# Tuning a minibinder against a calcineurin-like phosphoesterase

The target is a calcineurin-like phosphoesterase C-terminal domain-containing protein from Streptomyces.

Target sequence: MANLTRRVRFGAEVGYHSFCLQESDDAALPVPYPDDSVFGQFLTLFPGRIDIFSAGHTHTAAVTVDVWDGRPPDEGRGKWDEYAEGEYVSTSGIVAVWSMSLGRTEQDIPLSDGAGRWHVQVHSAGRSEAERLSAETGSADGVERYLVRFWPAE

Starting binder: SRISRAQKEQIKRLFKKFLGRRSKLSDRVTDQFVLSIGKATASEVDPDDDEDWEYLEEMLEILEPELRSRRSKAAFKRLVRAAEERRR

The predicted pose of the binder on its target:
Amino acid sequence: MANLTRRVRFGAEVGYHSFCLQESDDAALPVPYPDDSVFGQFLTLFPGRIDIFSAGHTHTAAVTVDVWDGRPPDEGRGKWDEYAEGEYVSTSGIVAVWSMSLGRTEQDIPLSDGAGRWHVQVHSAGRSEAERLSAETGSADGVERYLVRFWPAE
Amino acid sequence: SRISRAQKEQIKRLFKKFLGRRSKLSDRVTDQFVLSIGKATASEVDPDDDEDWEYLEEMLEILEPELRSRRSKAAFKRLVRAAEERRR
Repeated sequence: MANLTRRVRFGAEVGYHSFCLQESDDAALPVPYPDDSVFGQFLTLFPGRIDIFSAGHTHTAAVTVDVWDGRPPDEGRGKWDEYAEGEYVSTSGIVAVWSMSLGRTEQDIPLSDGAGRWHVQVHSAGRSEAERLSAETGSADGVERYLVRFWPAE
Repeated sequence: SRISRAQKEQIKRLFKKFLGRRSKLSDRVTDQFVLSIGKATASEVDPDDDEDWEYLEEMLEILEPELRSRRSKAAFKRLVRAAEERRR
């Protein structure tokens, strides 16, 4: 049975539909503009970087990040509008939150005490409402929600 | 137009926040931010809308001086060229 070892909750500042989680070691960050980046793709993974595409243009999304010691229980798909999964390689074992206007924020998410390979799942809900509200009023704070889950790949 | 006036103003506010913090940011993080904004702006403008293209040109002019590395400047030039090719 897998156990939840850490839960972090925060508001992610979204600009141009974008926010990301990145390796905390600045030397391990990917090139700032990878040739294979895809605007509009819900989840895009690079070495040291996890890019997430929000349905709201510019707002604050509510994000929960869970770290598990093994594969977590399924989240029941009826709650979520979008879902994606991939693998992430960390060199430091710590992921930082990146914000469009602030750059690397002070929010860190410890995964482990060093390098590791991780499964990452991203779930999102409230996407249509966030899109509508951000376009109409300029704000949809807390409407679009994310559950991001990490567990060791090997 | 694919970008409302309100959305253009929101992005300008985000850029002002960035400018207030840029002296505290590494070259890599700064270049990442600038290229991300440039790519997003270019992707969202309507190639047939003159106001959108004026906005893009304005943003690219403001963004280019903030780039720090040679690799990022080269990536920015490719971004500009790709955007201009869409206009035709």

All structures and binding effects described here are predicted by computation, not measured.

## 1. Mutant A6I

A6I ranks better than the starting design, our first reference. Ala6, in the binder's first helix, has no steady contact with the target, whereas the longer isoleucine packs against the target's Thr137. This added nonpolar contact plausibly explains the gain. The binder's Lys17 also moves from target Ser101 to Leu102. The mutant becomes the reference.

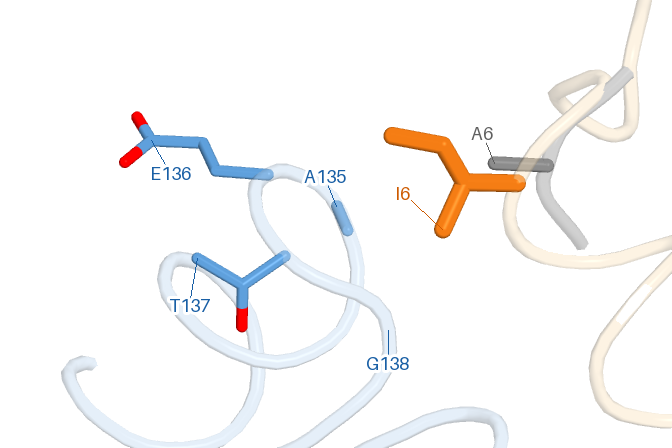
A6I near target Ala135, Glu136, Thr137 and Gly138, with the old side chain in gray, the new one in orange and the target's residues in blue. Dashes in these pictures mark polar contacts in a single prediction; the text goes by what most predictions agree on, which may be fewer bonds.

## 2. Mutant E44R

E44R ranks far worse than the reference. Glu44, in the binder's second helix, lies against target Tyr16, and in the starting design it also hydrogen-bonds to target His17 and His57. With arginine, the complex cannot be placed reliably, so there are no new contacts to examine. A long, positive side chain probably suits this histidine-lined site poorly. Glu44 stays.

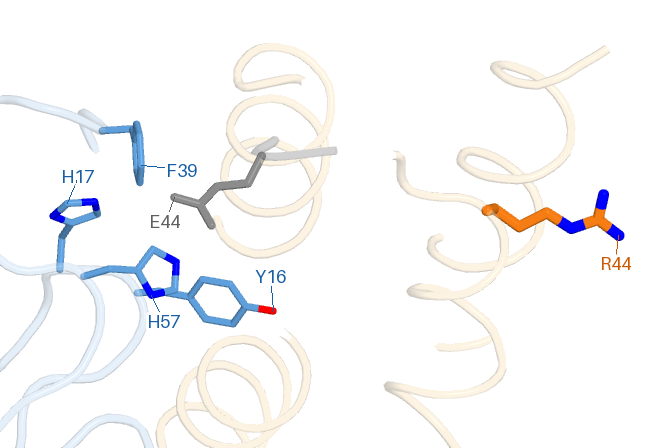
E44R laid onto the earlier design's pose, with target Tyr16, His17, Phe39 and His57.

## 3. Mutant F33I

F33I leaves the ranking essentially unchanged. Phe33, in the second helix, rests on target Ser99, Met100 and Gly103, and the smaller isoleucine reaches only Gly103. Since the lost packing costs so little, the aromatic ring seems to contribute little here. The reference keeps Phe33.

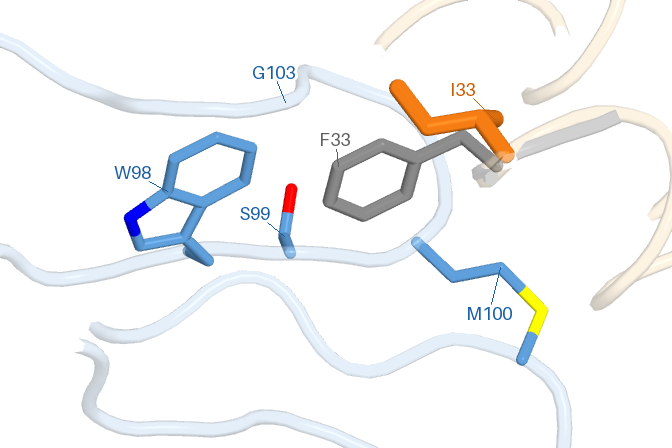
F33I beside target Trp98, Ser99, Met100 and Gly103.

## 4. Mutant F15L

With F15L, the modelled interaction gets much stronger. Phe15, in the first helix, only grazes target Ser101, and leucine makes no lasting target contact, so direct contacts do not explain the gain.

The changes appear elsewhere. The binder's Leu14 now packs on target Met100, its Ser26 hydrogen-bonds to Asp26, and its Lys17 returns from Leu102 to Ser101, while its Gln32 leaves Pro32. A smaller side chain may let the binder's helices settle differently against the target. F15L is carried forward.

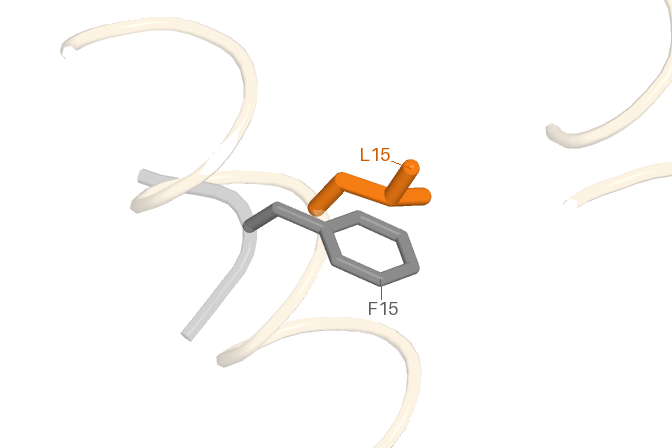
F15L, with no target residue close enough to be drawn.

## 5. Mutant Q32L+F33N+S36H

Q32L+F33N+S36H comes out ahead in the prediction. All three replacements lie in the second helix. Gln32 hydrogen-bonds to target Gln22, Arg49 and the backbone of Pro30; leucine gives up these bonds and packs on Leu29, Pro30 and Tyr33. Asn33 trades phenylalanine's packing for hydrogen bonds to target Trp98 and the Met100 backbone. Ser36 touches only target Tyr33, but histidine also reaches Phe39 and Trp98 and hydrogen-bonds to Ser18 and Arg49.

Histidine's ring can both pack and hydrogen-bond, which appears to suit this mixed aromatic and polar surface. Still, the gain belongs to the three replacements together, and all enter the reference.

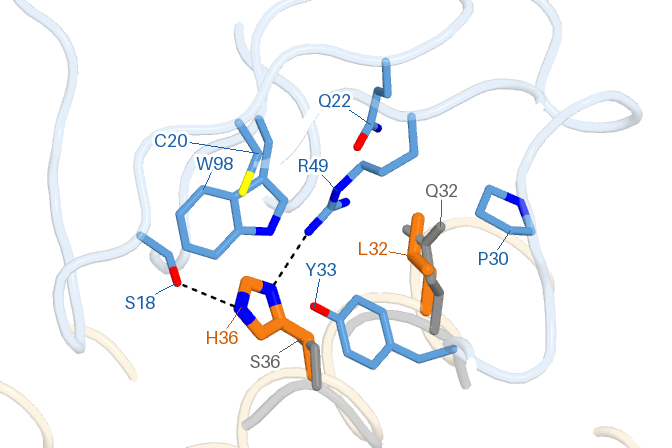
Q32L and S36H among target Ser18, Gln22, Pro30, Tyr33, Arg49 and Trp98.

## 6. Mutant A40W

A40W is predicted to weaken binding greatly. Ala40, in the second helix, fits against target Tyr16 and Phe39. Tryptophan keeps those partners and adds His17 and His57, but the binder's Ile3 loses Tyr16 and His57, and its Gln7 loses His57. The bulky ring likely crowds a site that the start of the binder already uses, so a side chain can gain contacts at the expense of the whole interface. Ala40 stays.

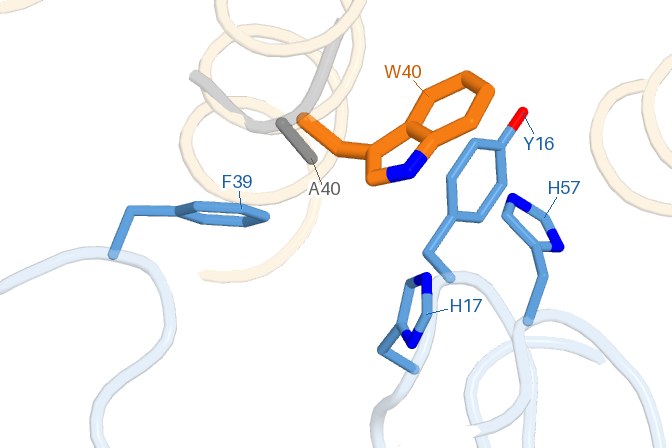
A40W, with the old binder laid onto the new pose, near target Tyr16, His17, Phe39 and His57.

## 7. Mutant I3Y+I11M+V29T

I3Y+I11M+V29T underperforms in silico. In the binder's opening loop, Ile3 packs on target Tyr16 and His57; tyrosine keeps His57 and hydrogen-bonds to His17. In the first helix, Ile11 nestles among target Gly15, Tyr16, His57 and Met100; methionine packs only on His57, with a backbone hydrogen bond to Tyr16. In the second helix, Thr29 exchanges valine's contact with target Gly103 for packing on Trp98 and hydrogen bonds to Gln22 and Asp26.

The binder shifts on the target, and its Gln7, Gln10 and Leu14 lose contacts. The new hydrogen bonds apparently fail to make up for a displaced first helix, though no single replacement can be blamed. None is kept.

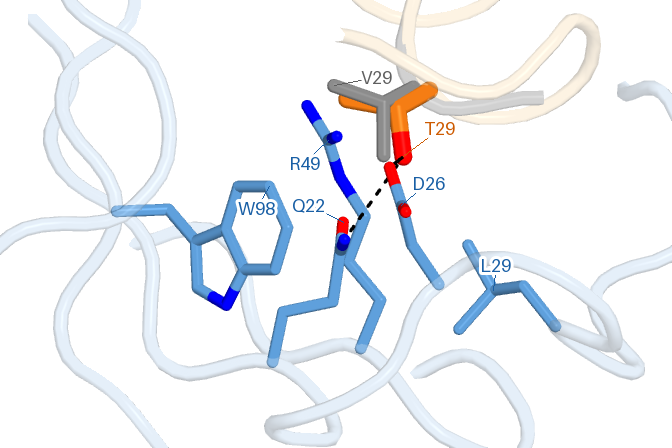
V29T, with the old binder laid onto the new pose, near target Gln22, Asp26, Leu29, Arg49 and Trp98.

## 8. Mutant N33R

The modelled interaction gets weaker with N33R. The binder's Asn33 hydrogen-bonds to target Trp98 and the Met100 backbone. Arginine loses both bonds and brings its positive charge close to target Arg49, while the binder's His36 loses its own bond to Arg49. Repulsion and a disturbed hydrogen-bond network may both contribute. Asn33 is retained.

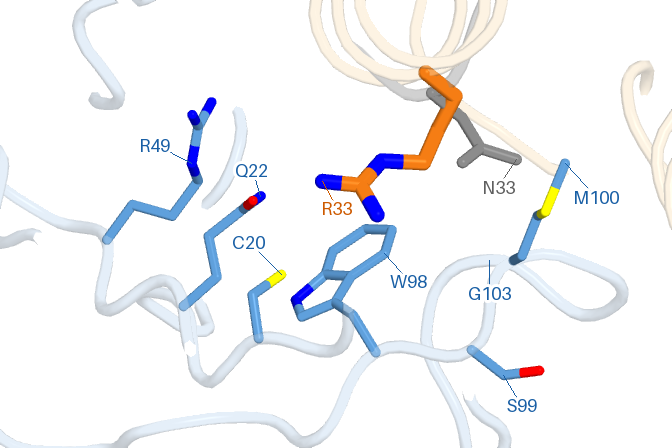
N33R near target Gln22, Arg49, Trp98 and Met100.

## 9. Mutant Y55F

Y55F ranks about level with the reference. Tyr55, in the binder's third helix, hydrogen-bonds to target Tyr16. Phenylalanine lacks the hydroxyl and only brushes that residue. The bond seems dispensable, perhaps because water can serve as an alternative partner. With nothing gained, Tyr55 stays.

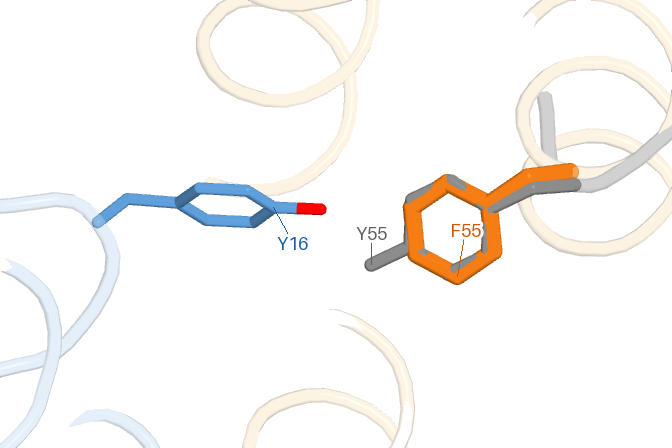
Y55F beside target Tyr16.

## 10. Mutant I11L+S26F+E44M

I11L+S26F+E44M comes out far behind in the prediction. Leu11 packs on target Tyr16 and forms a backbone hydrogen bond with it, but loses isoleucine's contacts with Gly15, His57 and Met100. In the loop before the second helix, Phe26 replaces serine's hydrogen bond to target Asp26 with packing alone. Met44 touches target His17, giving up glutamate's packing on Tyr16 and His57 and its hydrogen bond to His57.

The binder's Ile3 also leaves Tyr16 and His57. A loosened hold on this patch is a likely cause, consistent with E44R, although the replacements cannot be separated. The reference is unchanged.

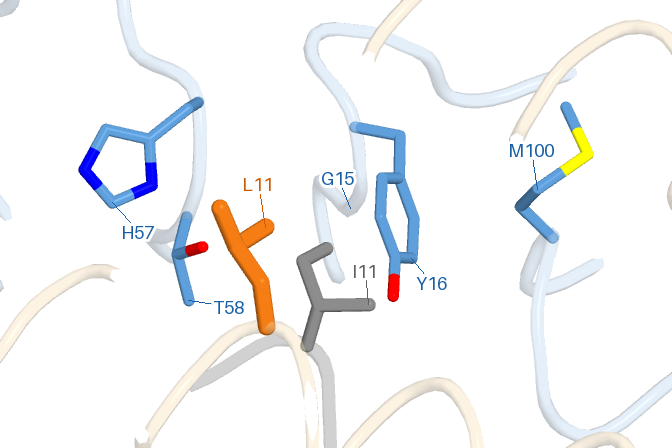
I11L among target Gly15, Tyr16, His57, Thr58 and Met100.

## 11. Mutant Q10F+L32F+K39G

Q10F+L32F+K39G ranks far worse. Gln10, in the first helix, hydrogen-bonds to the backbones of target Thr58 and Gly138; phenylalanine's ring cannot, and hardly reaches Gly138. Phe32 keeps leucine's partners and adds target Phe46 and Arg49. Lys39, in the second helix, packs on target Tyr33 and Phe39 and hydrogen-bonds to Pro34, Asp35 and Ser37, while glycine holds no steady contact.

The lost polar anchors probably outweigh any extra packing at position 32, and glycine may also loosen the helix. All three replacements are discarded.

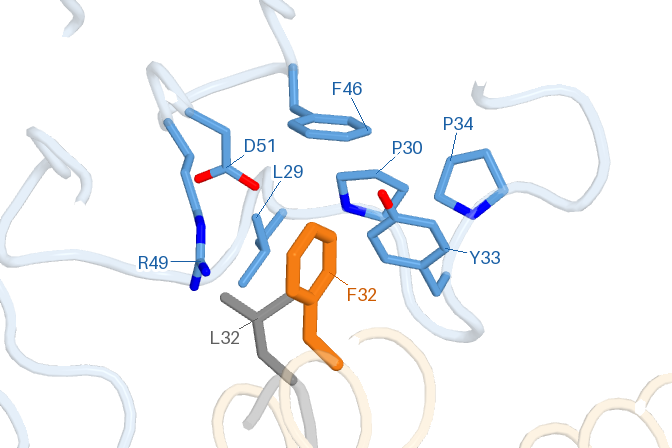
L32F among target Leu29, Pro30, Tyr33, Phe46 and Arg49.

## 12. Mutant K17E

K17E makes no appreciable difference in silico. Lys17, in the first helix, packs on target Ser101, and glutamate does the same, despite placing a negative charge near target Glu13. The starting design has a salt bridge from Lys17 to Glu13, but the reference does not, which may explain why reversing the charge is tolerated. Lys17 is kept.

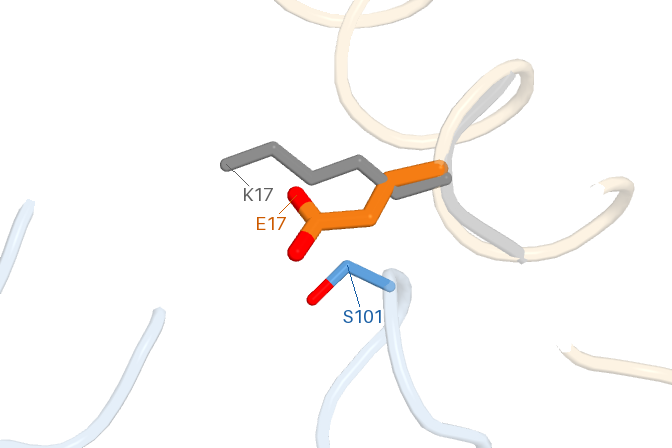
K17E beside target Ser101.

## 13. Mutant Q10E+S43F+Y55D

Q10E+S43F+Y55D underperforms badly in silico. In the reference, Gln10 bonds to the backbones of target Thr58 and Gly138, Ser43 of the second helix lies against target Phe39, and Tyr55 bonds to target Tyr16. The mutant yields no trustworthy binding arrangement, so any explanation is tentative. Glutamate cannot donate hydrogen bonds as glutamine does, phenylalanine may be too large at position 43, and aspartate removes a ring that Y55F preserved. The reference stands.

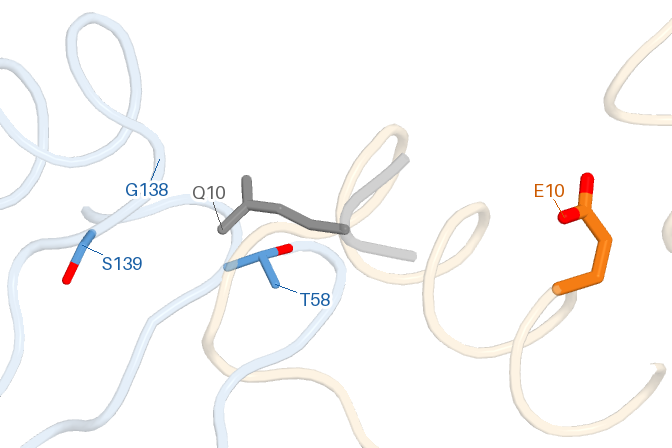
Q10E laid onto the earlier design's pose, with target Thr58, Gly138 and Ser139.

## 14. Mutant L35K

L35K is predicted to weaken binding. Leu35, in the second helix, packs on target Pro32, and so does lysine. Nearby, however, the binder's Leu32 loses target Pro30 and its His36 loses the hydrogen bond to Ser18; farther off, its Gln10 loses the bond to Thr58. A flexible, charged side chain is probably a poorer match for the nonpolar proline ring and may unsettle its neighbours. Leu35 stays.

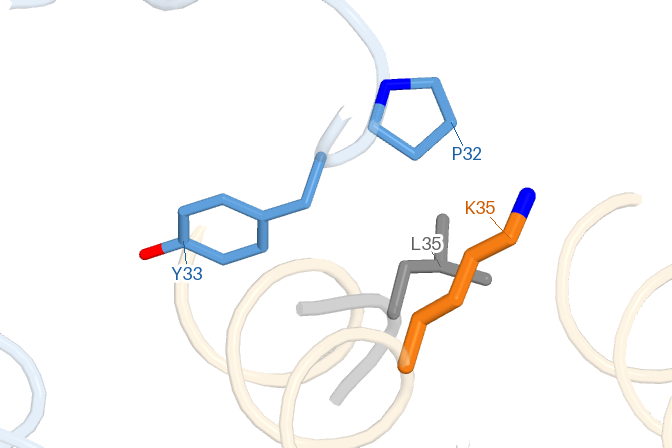
L35K beside target Pro32 and Tyr33.

## 15. Mutant I11Q+K17E+S43T

I11Q+K17E+S43T comes out behind the reference. Gln11 still touches target Tyr16 and His57 and adds a backbone hydrogen bond to Tyr16, but loses Gly15 and Met100. Glu17 and Thr43 keep the earlier contacts with target Ser101 and Phe39, respectively. The binder's Ile3 and Gln7 both leave His57.

Because K17E alone changes little and Thr43 keeps its partner, suspicion falls on I11Q, though it is not isolated. Methionine, leucine and glutamine at this position all lose Gly15 and Met100, which suggests that isoleucine's shape matters. Nothing is carried forward.

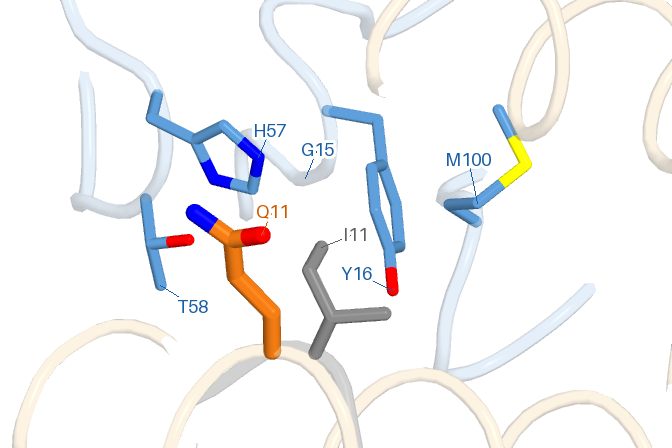
I11Q among target Gly15, Tyr16, His57, Thr58 and Met100.

## 16. Mutant N33E

N33E ranks worse than the reference. Glutamate forms a salt bridge with target Arg49 but gives up asparagine's hydrogen bonds to Trp98 and the Met100 backbone, and the binder's His36 loses its bond to target Ser18. Since both a positive and a negative replacement fall behind, charge matching alone cannot explain this position. The short, neutral amide seems to fit the local network better, and Asn33 remains.

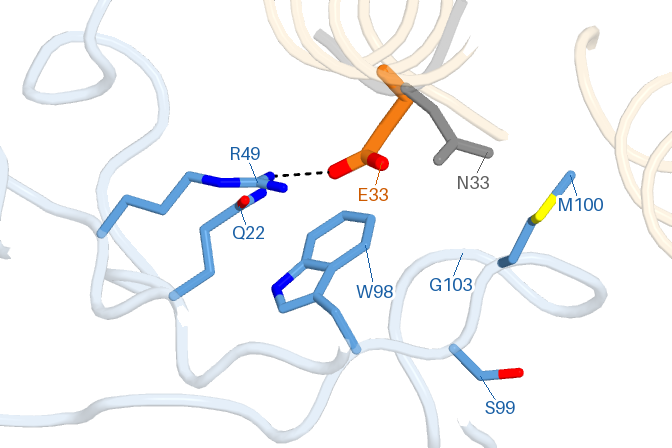
N33E near target Gln22, Arg49, Trp98 and Met100.

## 17. Mutant R78Q

With R78Q, the modelled interaction is about as strong as before. Arg78, in the binder's fourth helix, forms a salt bridge with target Asp35. Glutamine has no steady contact, and the binder's Lys39 loses its bond to the backbone of target Ser37. The salt bridge seems to add little, as is common for charge pairs exposed to water. The reference keeps Arg78.

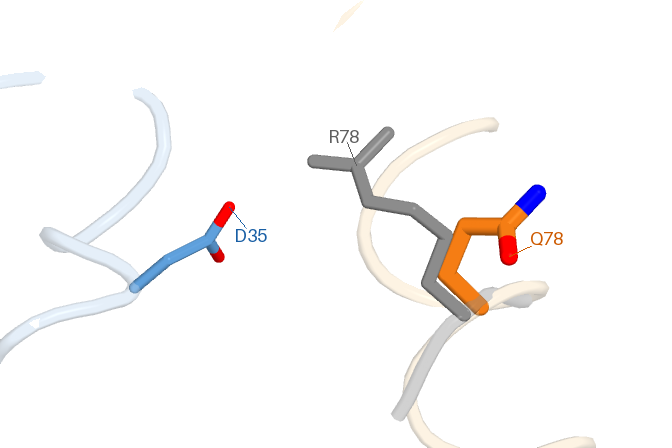
R78Q beside target Asp35.

## The best design and what the target wants

The best design carries A6I+F15L+Q32L+F33N+S36H. It ranks far better than the start, and its interface is predicted with confidence.

Final binder: SRISRIQKEQIKRLLKKFLGRRSKLSDRVTDLNVLHIGKATASEVDPDDDEDWEYLEEMLEILEPELRSRRSKAAFKRLVRAAEERRR

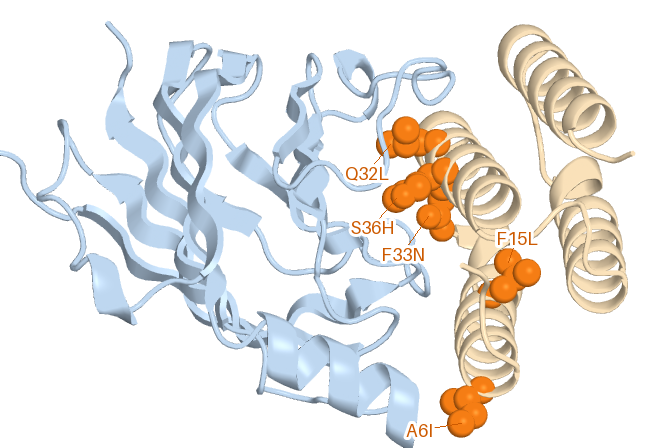
The whole final complex, with the target in pale blue, the binder in pale orange and the side chains that differ from the start as orange spheres.

The predictions favor a binder whose first two helices carry the interface. Around target Tyr16 and His57, they favor isoleucine at binder positions 3 and 11, a small residue at 40 and glutamate at 44, with Gln10 bonding to the target backbone nearby. The evidence for positions 3, 10 and 11 comes only from combined replacements. Isoleucine at 6 and leucine at 15 each improve the ranking, although neither has a steady target contact in the final model.

Along the target loop from Leu29 to Phe39, the predictions favor nonpolar Leu32 and Leu35, with Lys39 reaching the loop's backbone. Beside target Trp98 and Arg49, they favor the hydrogen-bonding Asn33 and His36, which are adopted together with Leu32. Lys17's charge, Tyr55's hydroxyl and Arg78's salt bridge each appear optional.

The predictions argue against bulk at position 40, arginine at 44, either charge at 33 and lysine at 35. More broadly, they disfavor new contacts that come at the cost of the binder's hold on target Tyr16 and His57.